The surface this nanobody covers on molybdenum cofactor guanylyltransferase from Rhodospirillum rubrum joins an early loop and its neighbouring helix to the C-terminal helix and tail.

Target sequence: MPARTDIACGLLAGGEGKRLGGVSKALVPIAGQPMAAWALDSVRRSVDVVALSVHAPDPALAVLGLPQVGDGPGPRLGPLAAVAALLDWAETRGAKRLLTLPVDTPFPPADLAERLTRALDQAAATADPRDPPVAVASFAGRRHNAVALWPVGGRVAAIAARLCRDGGGALRALLEEAGSIAVAFDDLGPEDPFLNVNTPEDLAQIRGLATTRLARRMARTHP

Starting binder: QVQLQESGGGLVQAGGSLRLSCAASGIISGFNPMAWYRQTPGKQRERIAIIVSEDNTEYVDSVKGRFTISRDDAKNTMYLQMNSLIPEDTAVYYCNLGIMRNLRLREFWGRGTQVTVSS

Structure prediction before any mutation:
């Protein structure tokens, strides 16, 4: 029986700049698979359930075989609305924590969820249990606010809902009000594993990483 | 559909050289790892060389320094340059290509080409 993590994951697929070469970034092929499928593969063993975060349901994304979580009727309110909707979704799934990851960050560290969890567990030992902070990934002093582990079903969700009523905005506002801790991943090497795929050069690099990952799965012997 | 065809095998004297080719149809080879395996009767196929990119290759110790794997992406063809051949290199050599489909590794194989190194 697989161990429960009590973590739900939201893959962030919505928002501005979500197309590359006329194709949704989530669907850009990387070594024969959509970019979002690589992001899913990177996290699925660390979490209990995964959804795509979108503004509104998108039939083109159905090929990924994931539930889609809309960030609500009404105006686009940015990434804060995505997190608010995902927190509500995660609570209905009985999760205690929500992991967020952009689809255009397809190769996060393999221990992402574990390191963020450890940071929250350590912080909870000294904090009010009703008031845990958010753990945010960082590299070389750069915070990646969309790569985070959020407590579910408490004050963070309430702050997110209020900020959405006040017009939405950037994740920084939510993180500042809720309280956050940065978790450094600098020990993994010189390159930031959380950079988004935005350019043809970024795409070429990610395709090289995907090919290397495939090669590691090819067995040394066969019957 | 991916198809692989090996060529360039044959009989060669010890100390000689051969160049194996593997023509791939379909997928652009620059984004998929390719490998050479070999098999002697009664044994499992052994991976002897793998190429991820021009600058990212690996070899088993028994062929390192003697064999060179390469690929020509414009022709969708992988090569194995085999120098300083010894009788222990006698085997059927197989081309292999890895591709990710539906979050699962799929491997495709050629039919193999015989290499025989005589003393």
């Amino acid at each position: 029986m697989p161990a429960r993590t009590d973590i739900a994951c939201g893959l962030l697929a919505g928002g501005e700049g979500k197309r590359l070469g006329g194709v949704s970034k989530a669907l850009v092929p990387i070594a024969g698979q959509p970019m979002a499928a690589w992001a899913l593969d990177s996290v699925r063993r660390s979490v209990d359930v995964v959804a795509l975060s979108v503004h509104a349901p998108d039939p083109a994304l159905a090929v990924l075989g994931l539930p889609q979580v809309g960030d609500g009727p009404g105006p686009r309110l940015g990434p804060l609305a995505a997190v608010a909707a995902l927190l509500d979704w995660a609570e209905t799934r009985g999760a205690k924590r929500l992991l967020t990851l952009p689809v255009d960050t397809p190769f996060p560290p393999a221990d992402l969820a574990e390191r963020l969890t450890r940071a929250l567990d350590q912080a909870a030992a000294t904090a009010d249990p009703r008031d845990p902070p958010v753990a945010v990934a960082s590299f070389a002093g750069r915070r990646h606010n969309a790569v985070a582990l959020w407590p579910v079903g408490g004050r963070v969700a309430a702050i997110a809902a209020r900020l959405c009523r006040d017009g939405g905005g950037a994740l920084r506002a939510l993180l500042e009000e809720a309280g956050s801790i940065a978790v450094a991943f600098d020990d993994l090497g010189p390159e930031d594993p959380f950079l988004n795929v935005n350019t043809p050069e970024d795409l070429a690099q990610i395709r090289g990483l995907a090919t290397t990952r495939l090669a590691r799965r090819m067995a040394r012997t066969h019957p | 559909q991916v198809q692989l065809q090996e060529s360039g095998g044959g009989l060669v004297q010890a100390g000689g050289s051969l160049r194996l080719s593997c023509a791939a149809s379909g997928i652009i080879s620059g984004f998929n790892p390719m490998a050479w395996y070999r098999q002697t009767p009664g044994k499992q196929r052994e991976r002897i060389a793998i190429i991820v990119s021009e600058d990212n290759t690996e070899y088993v110790d028994s062929v390192k320094g003697r064999f060179t794997i390469s690929r020509d992406d414009a022709k969708n063809t992988m090569y194995l340059q085999m120098n300083s051949l010894i009788p222990e290199d006698t085997a059927v050599y197989y081309c292999n290509l890895g591709i990710m489909r539906n979050l699962r590794l799929r491997e495709f194989w050629g039919r193999g080409t015989q290499v025989t190194v005589s003393s």

All structures and binding outcomes here are computed, not measured. Mutations are always in the binder, and numbering runs sequentially along each chain rather than by an antibody scheme.

## Round 1

Problem: What is the verdict on tyrosine in place of Phe31 and glutamine in place of Pro33?

Solution: Detrimental, as predicted against the starting design. These CDR1 mutations add polar groups, but neither design has a reliable pose, so contacts cannot explain the result.

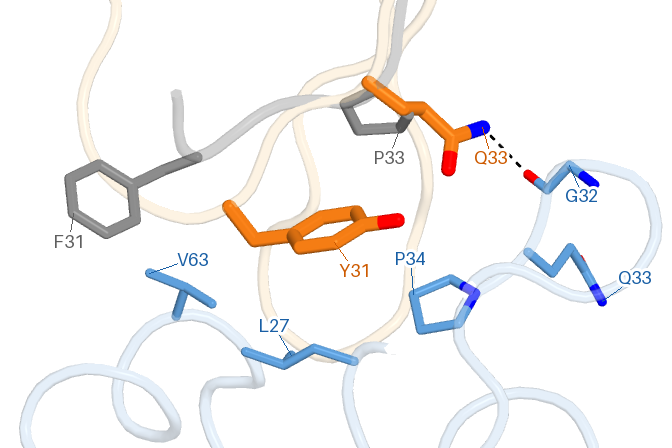
Tyr31 and Gln33 near target Gly32, Gln33 and Pro34, with old side chains gray, new ones orange and target residues blue. Each close-up shows one of several predicted models, with close polar atoms joined by dashes; the description keeps to bonds found in a majority of the models.

## Round 2

Problem: Could phenylalanine in place of Pro33 and alanine in place of Gly98 boost binding?

Solution: No, they likely reduce it. CDR1 gains bulk and CDR3 a methyl group, but there is still no dependable pose to interpret. The starting sequence remains the working design.

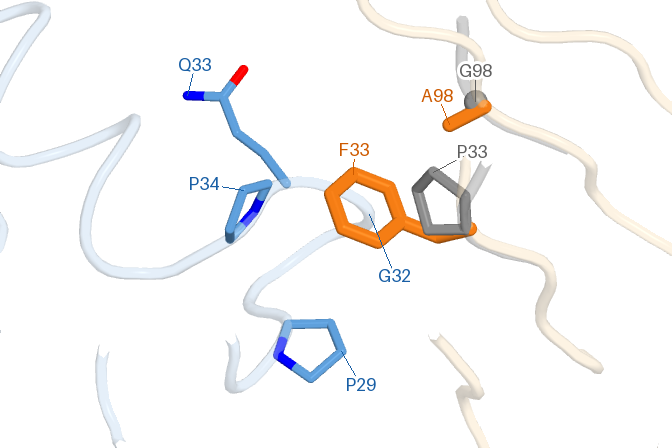
Phe33 and Ala98 near target Pro29, Gly32, Gln33 and Pro34.

## Round 3

Problem: Are aspartate in place of Ser53 and tryptophan in place of Met100 an improvement or a regression?

Solution: A predicted improvement, and both are kept. A defined pose emerges. In CDR3, Trp100 hydrogen-bonds to the backbone of target Ala31 and rests against Gly32, Gln33, Trp38, Leu214 and Arg217. Its broad ring plausibly ties the target's loop and helices together. Asp53 in CDR2 has no consistent contact here, though the mutations' effects cannot be separated.

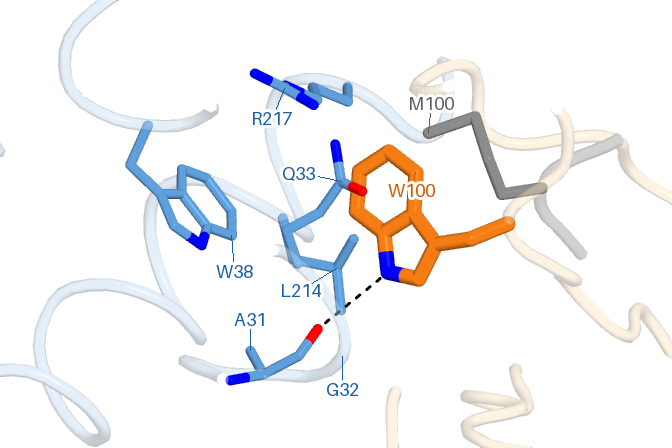
Trp100 among target Ala31, Gly32, Gln33, Trp38, Leu214 and Arg217.

## Round 4

Problem: Would alanine in place of Val52 and glutamine in place of Glu107 make binding weaker or stronger?

Solution: Stronger, most likely, so both carry forward. Position 52 in CDR2 shrinks and position 107 in CDR3 loses its charge. They still touch target Thr211 and Met218 respectively, leaving the gain unexplained.

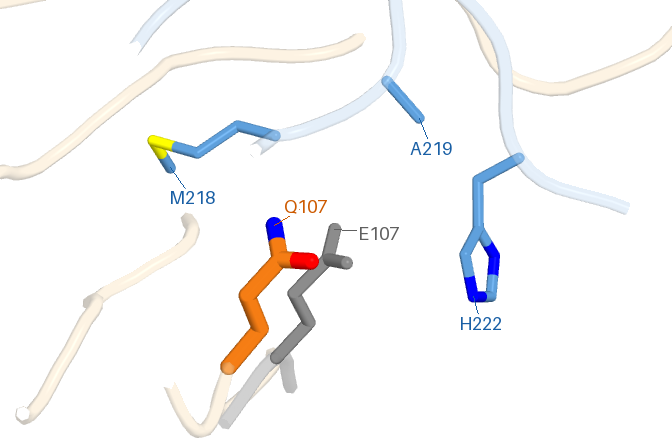
Gln107 beside target Met218, Ala219 and His222.

## Round 5

Problem: Are asparagine in place of Ala52 and tyrosine in place of Trp100 bad news for binding?

Solution: Yes, predicted binding suffers greatly, and both are dropped. The pose becomes uncertain. Tyrosine may fail to reproduce tryptophan's reach and its bond to target Ala31, or asparagine may fit poorly where alanine met target Thr211.

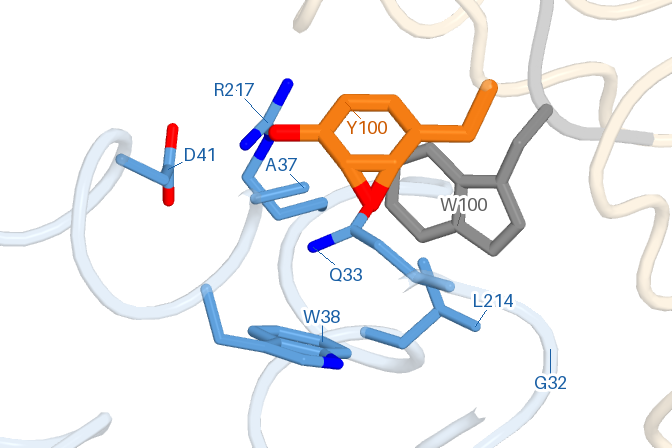
Tyr100 near target Gly32, Gln33, Trp38 and Leu214.

## Round 6

Problem: What is the verdict on isoleucine in place of Thr57 and alanine in place of Leu103?

Solution: Strongly detrimental in the model, so the working design stands. Thr57 in CDR2 only grazed target Thr211, while Leu103 in CDR3 lay against target Ala37. The variant has no trustworthy pose, and either mutation could be responsible.

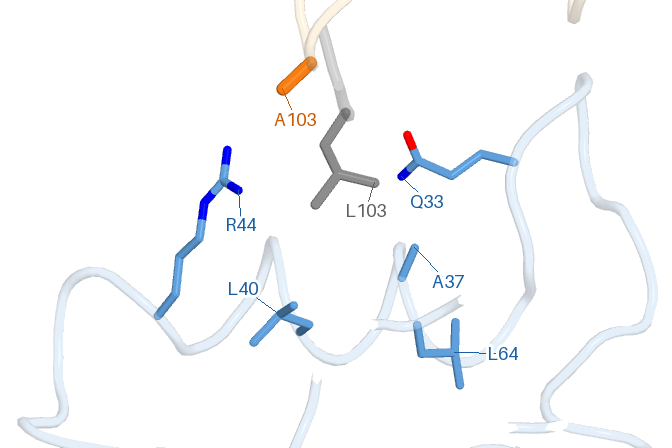
Ala103 near target Gln33, Ala37, Leu40 and Arg44.

## Round 7

Problem: Could glycine in place of Leu103 boost binding?

Solution: Yes, it likely boosts binding greatly, and it is kept. Gly103 gives up target Ala37 and merely brushes Gln33 and Asp41. Binder Glu58 gains contact with target Ala215. Binder Tyr37 loses its hydrogen bond to target Ala219, while binder Arg45 and Trp100 leave target His222 and Arg217 respectively.

These contacts do not readily explain the gain. Glycine may permit a better CDR3 shape. Round 6's setback could then reflect either Ile57 or alanine's lesser backbone freedom.

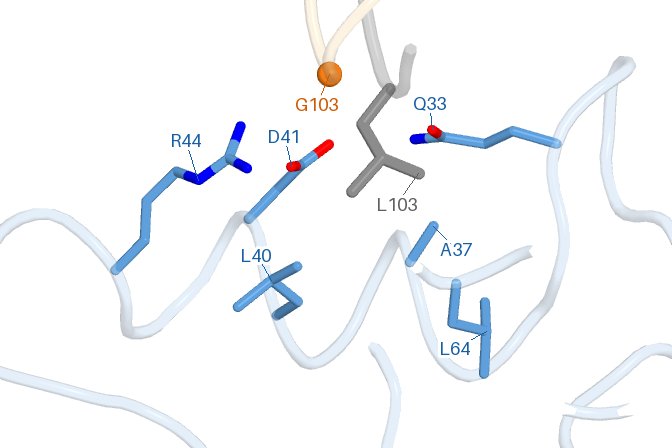
Gly103 near target Gln33, Ala37 and Asp41.

## Round 8

Problem: Are alanine in place of Glu54 and isoleucine in place of Arg101 an improvement or a regression?

Solution: A computed improvement, and both join the working design. The mutations remove a charge each from CDR2 and CDR3, at positions with no lasting target contact before or after. Framework Arg45 gains a backbone-to-backbone hydrogen bond with target Thr221, so the benefit may be indirect.

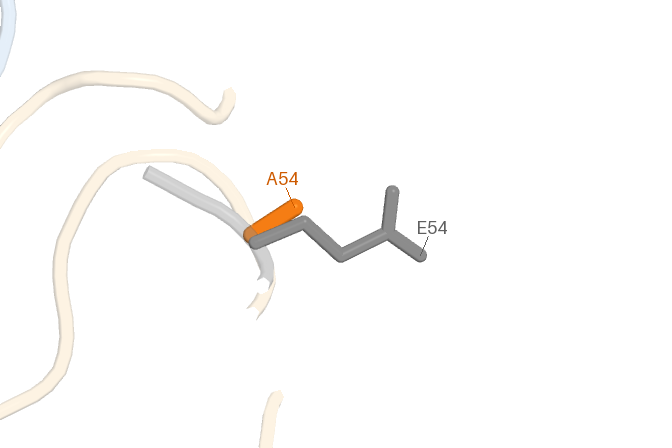
Ala54, with no target residue close enough to draw.

## Round 9

Problem: Would tyrosine in place of Asp53 and arginine in place of Trp100 make binding weaker or stronger?

Solution: Much weaker, most likely, and neither is kept. In the working design, Asp53 now forms a salt bridge with target Arg207, hydrogen-bonds to the Ala31 backbone and touches Ile30. Tyrosine cannot supply that charge, and arginine lacks Trp100's aromatic surface. Either loss could explain why no reliable pose remains.

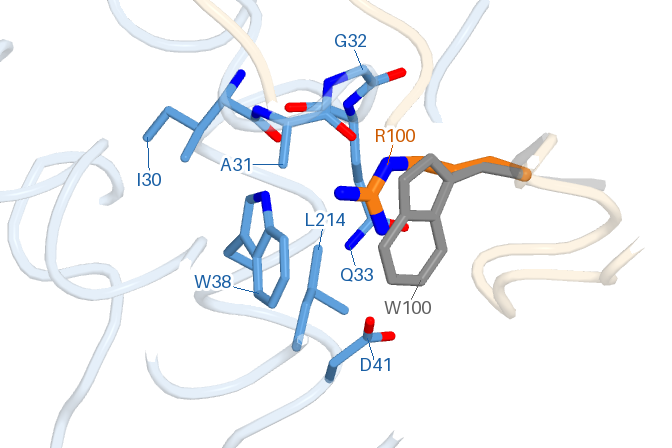
Arg100, laid onto the earlier pose, near target Ala31, Trp38 and Leu214.

## Round 10

Problem: Are proline in place of Asp53 and lysine in place of Thr57 bad news for binding?

Solution: Yes, modelled binding falls sharply, and both are discarded. The pose is again unresolved. Proline cannot form a salt bridge with target Arg207 and constrains CDR2. Lysine adds length and charge near target Thr211, which may also contribute.

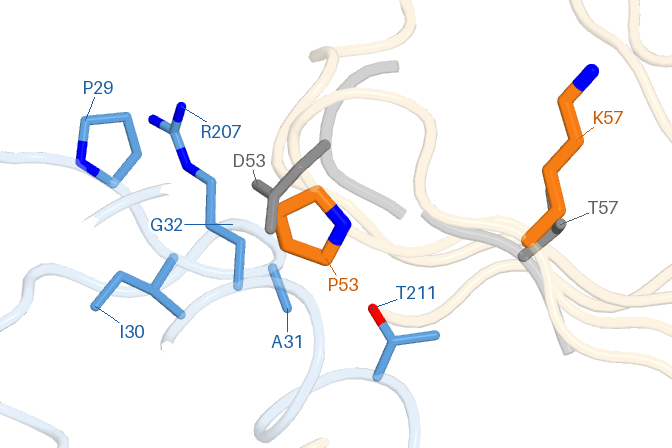
Pro53 and Lys57, laid onto the earlier pose, near target Ala31, Arg207 and Thr211.

## Round 11

Problem: What is the verdict on arginine in place of Phe31 and tyrosine in place of Asn56?

Solution: Strongly detrimental by prediction, so the working design stays. Phe31 sat against target Pro29 and Arg207, with a backbone-to-backbone bond to Gly32. Arg31 only skims target Ala31 and Gly32, perhaps repelled by Arg207.

In CDR2, Asn56 touched target Arg207 and Thr211 and hydrogen-bonded to the Gly208 backbone. Tyr56 retains only Thr211. Other contacts shift too, but these two losses plausibly weaken the hold around target Arg207.

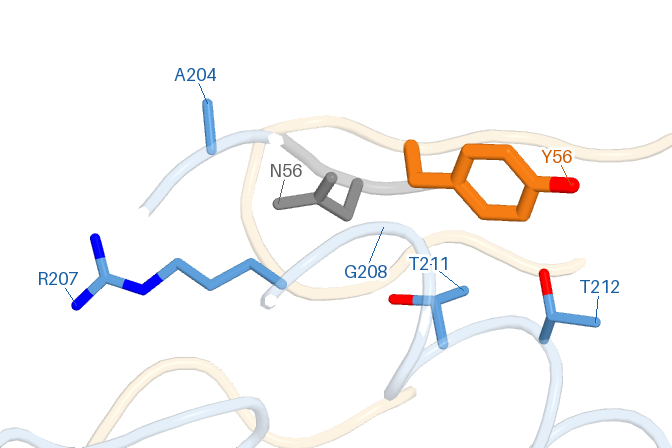
Tyr56 near target Arg207, Gly208 and Thr211.

## Round 12

Problem: Could valine in place of Ile50 and isoleucine in place of Thr57 boost binding?

Solution: No, they likely reduce it greatly, and both are dropped. No dependable pose survives. Ile50 in CDR2 covered target Leu214, Ala215 and Met218, a hydrophobic patch that the shorter valine may underfill. However, Ile57 also appeared in round 6's setback and is equally suspect.

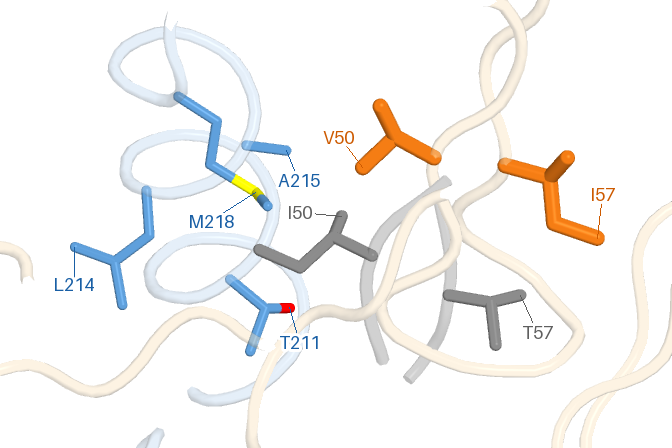
Val50 and Ile57 near target Thr211, Leu214, Ala215 and Met218.

## Round 13

Problem: Is tyrosine in place of Asn32 an improvement or a regression?

Solution: A predicted regression, so asparagine stays. In CDR1, Asn32 lightly touched target Ala31 and Gly32, whereas tyrosine makes no stable contact. Binder Arg45 and Ala52 gain packing on target Thr221 and Thr211, but binder Phe31 and Asn56 lose their hydrogen bonds to target Gly32 and Gly208. The larger ring probably unsettles the nearby binding loops.

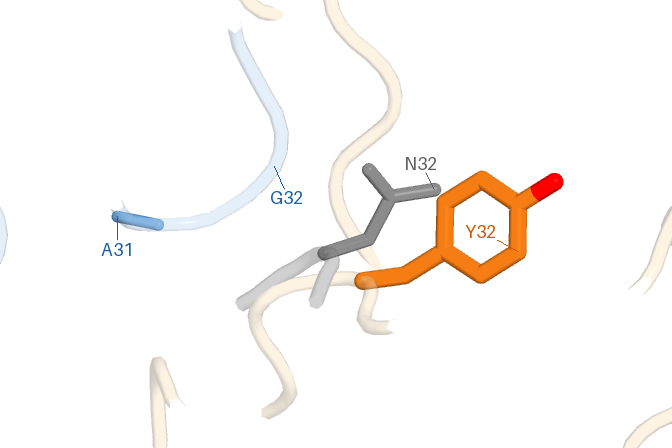
Tyr32 near target Ala31 and Gly32.

## Round 14

Problem: Would valine in place of Asp53 and aspartate in place of Asn56 make binding weaker or stronger?

Solution: Far weaker, most likely, and neither carries forward. The pose becomes unreliable. Valine removes the salt bridge to target Arg207, and an acid at 56 evidently does not rescue the pair. Aspartate also lacks the amide donor that presumably lets Asn56 bond to the target Gly208 backbone.

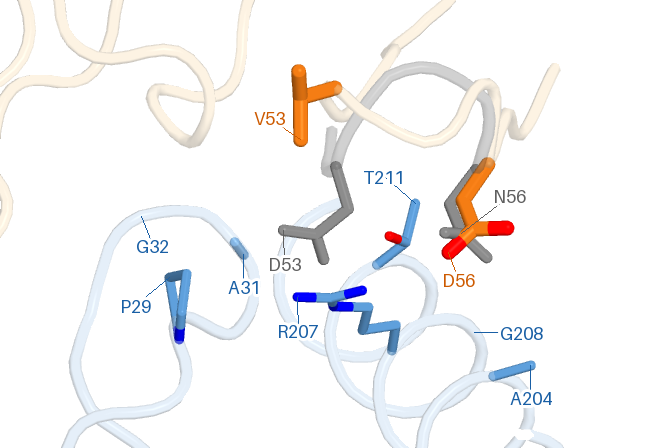
Val53 and Asp56, laid onto the earlier pose, near target Ala31, Arg207 and Gly208.

## Round 15

Problem: Are tyrosine in place of Phe31 and tyrosine in place of Asn56 bad news for binding?

Solution: Yes, computed binding suffers badly, and both are dropped. Tyr31 preserves phenylalanine's contacts. Tyr56 touches target Ala204, Arg207 and Gly208 and bonds to the Ala204 backbone, but loses Thr211 and the Gly208 hydrogen bond. Framework bonds to the target's tail also rearrange. Together with round 11, this points toward Tyr56 as a poor fit, without isolating it.

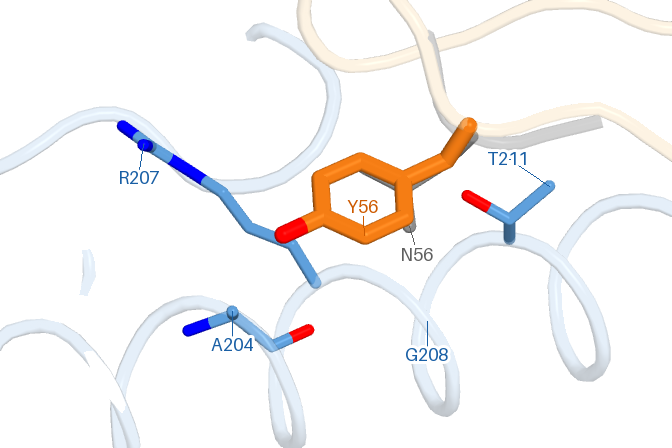
Tyr56 near target Ala204, Arg207, Gly208 and Thr211.

## What the predictions favor

The best design comes from round 8 and carries Ala52, Asp53, Ala54, Trp100, Ile101, Gly103 and Gln107. It has a confidently modelled interface and is predicted to bind far better than the start.

Final binder: QVQLQESGGGLVQAGGSLRLSCAASGIISGFNPMAWYRQTPGKQRERIAIIADADNTEYVDSVKGRFTISRDDAKNTMYLQMNSLIPEDTAVYYCNLGIWINGRLRQFWGRGTQVTVSS

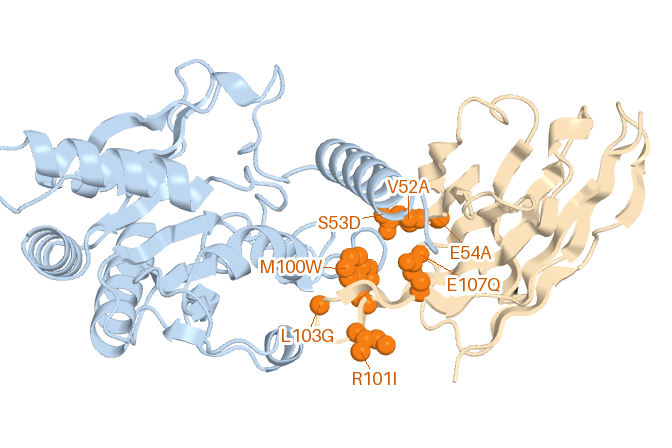
The final complex, with the target pale blue, the binder pale orange and side chains that differ from the start as orange spheres.

The predictions favor tryptophan at binder position 100, bridging the target's early loop and helices. Around target Arg207, they favor aspartate at 53 for the salt bridge, phenylalanine at 31 for packing, and asparagine at 56 for the bond to target Gly208.

Further along that helix, hydrophobic binder Ile50 and Pro33 meet target Leu214, and polar binder Glu58 hydrogen-bonds to target Thr212. Framework Tyr37, Arg45, Arg47 and Trp109 hold the helix end and tail, though none is tested by mutation.

The clearest single lessons are to use glycine rather than leucine at 103 and to avoid tyrosine at 32. The models also discourage replacing Phe31, Pro33, Ile50, Asp53, Asn56, Thr57 or Trp100, although that evidence comes entirely from paired mutations.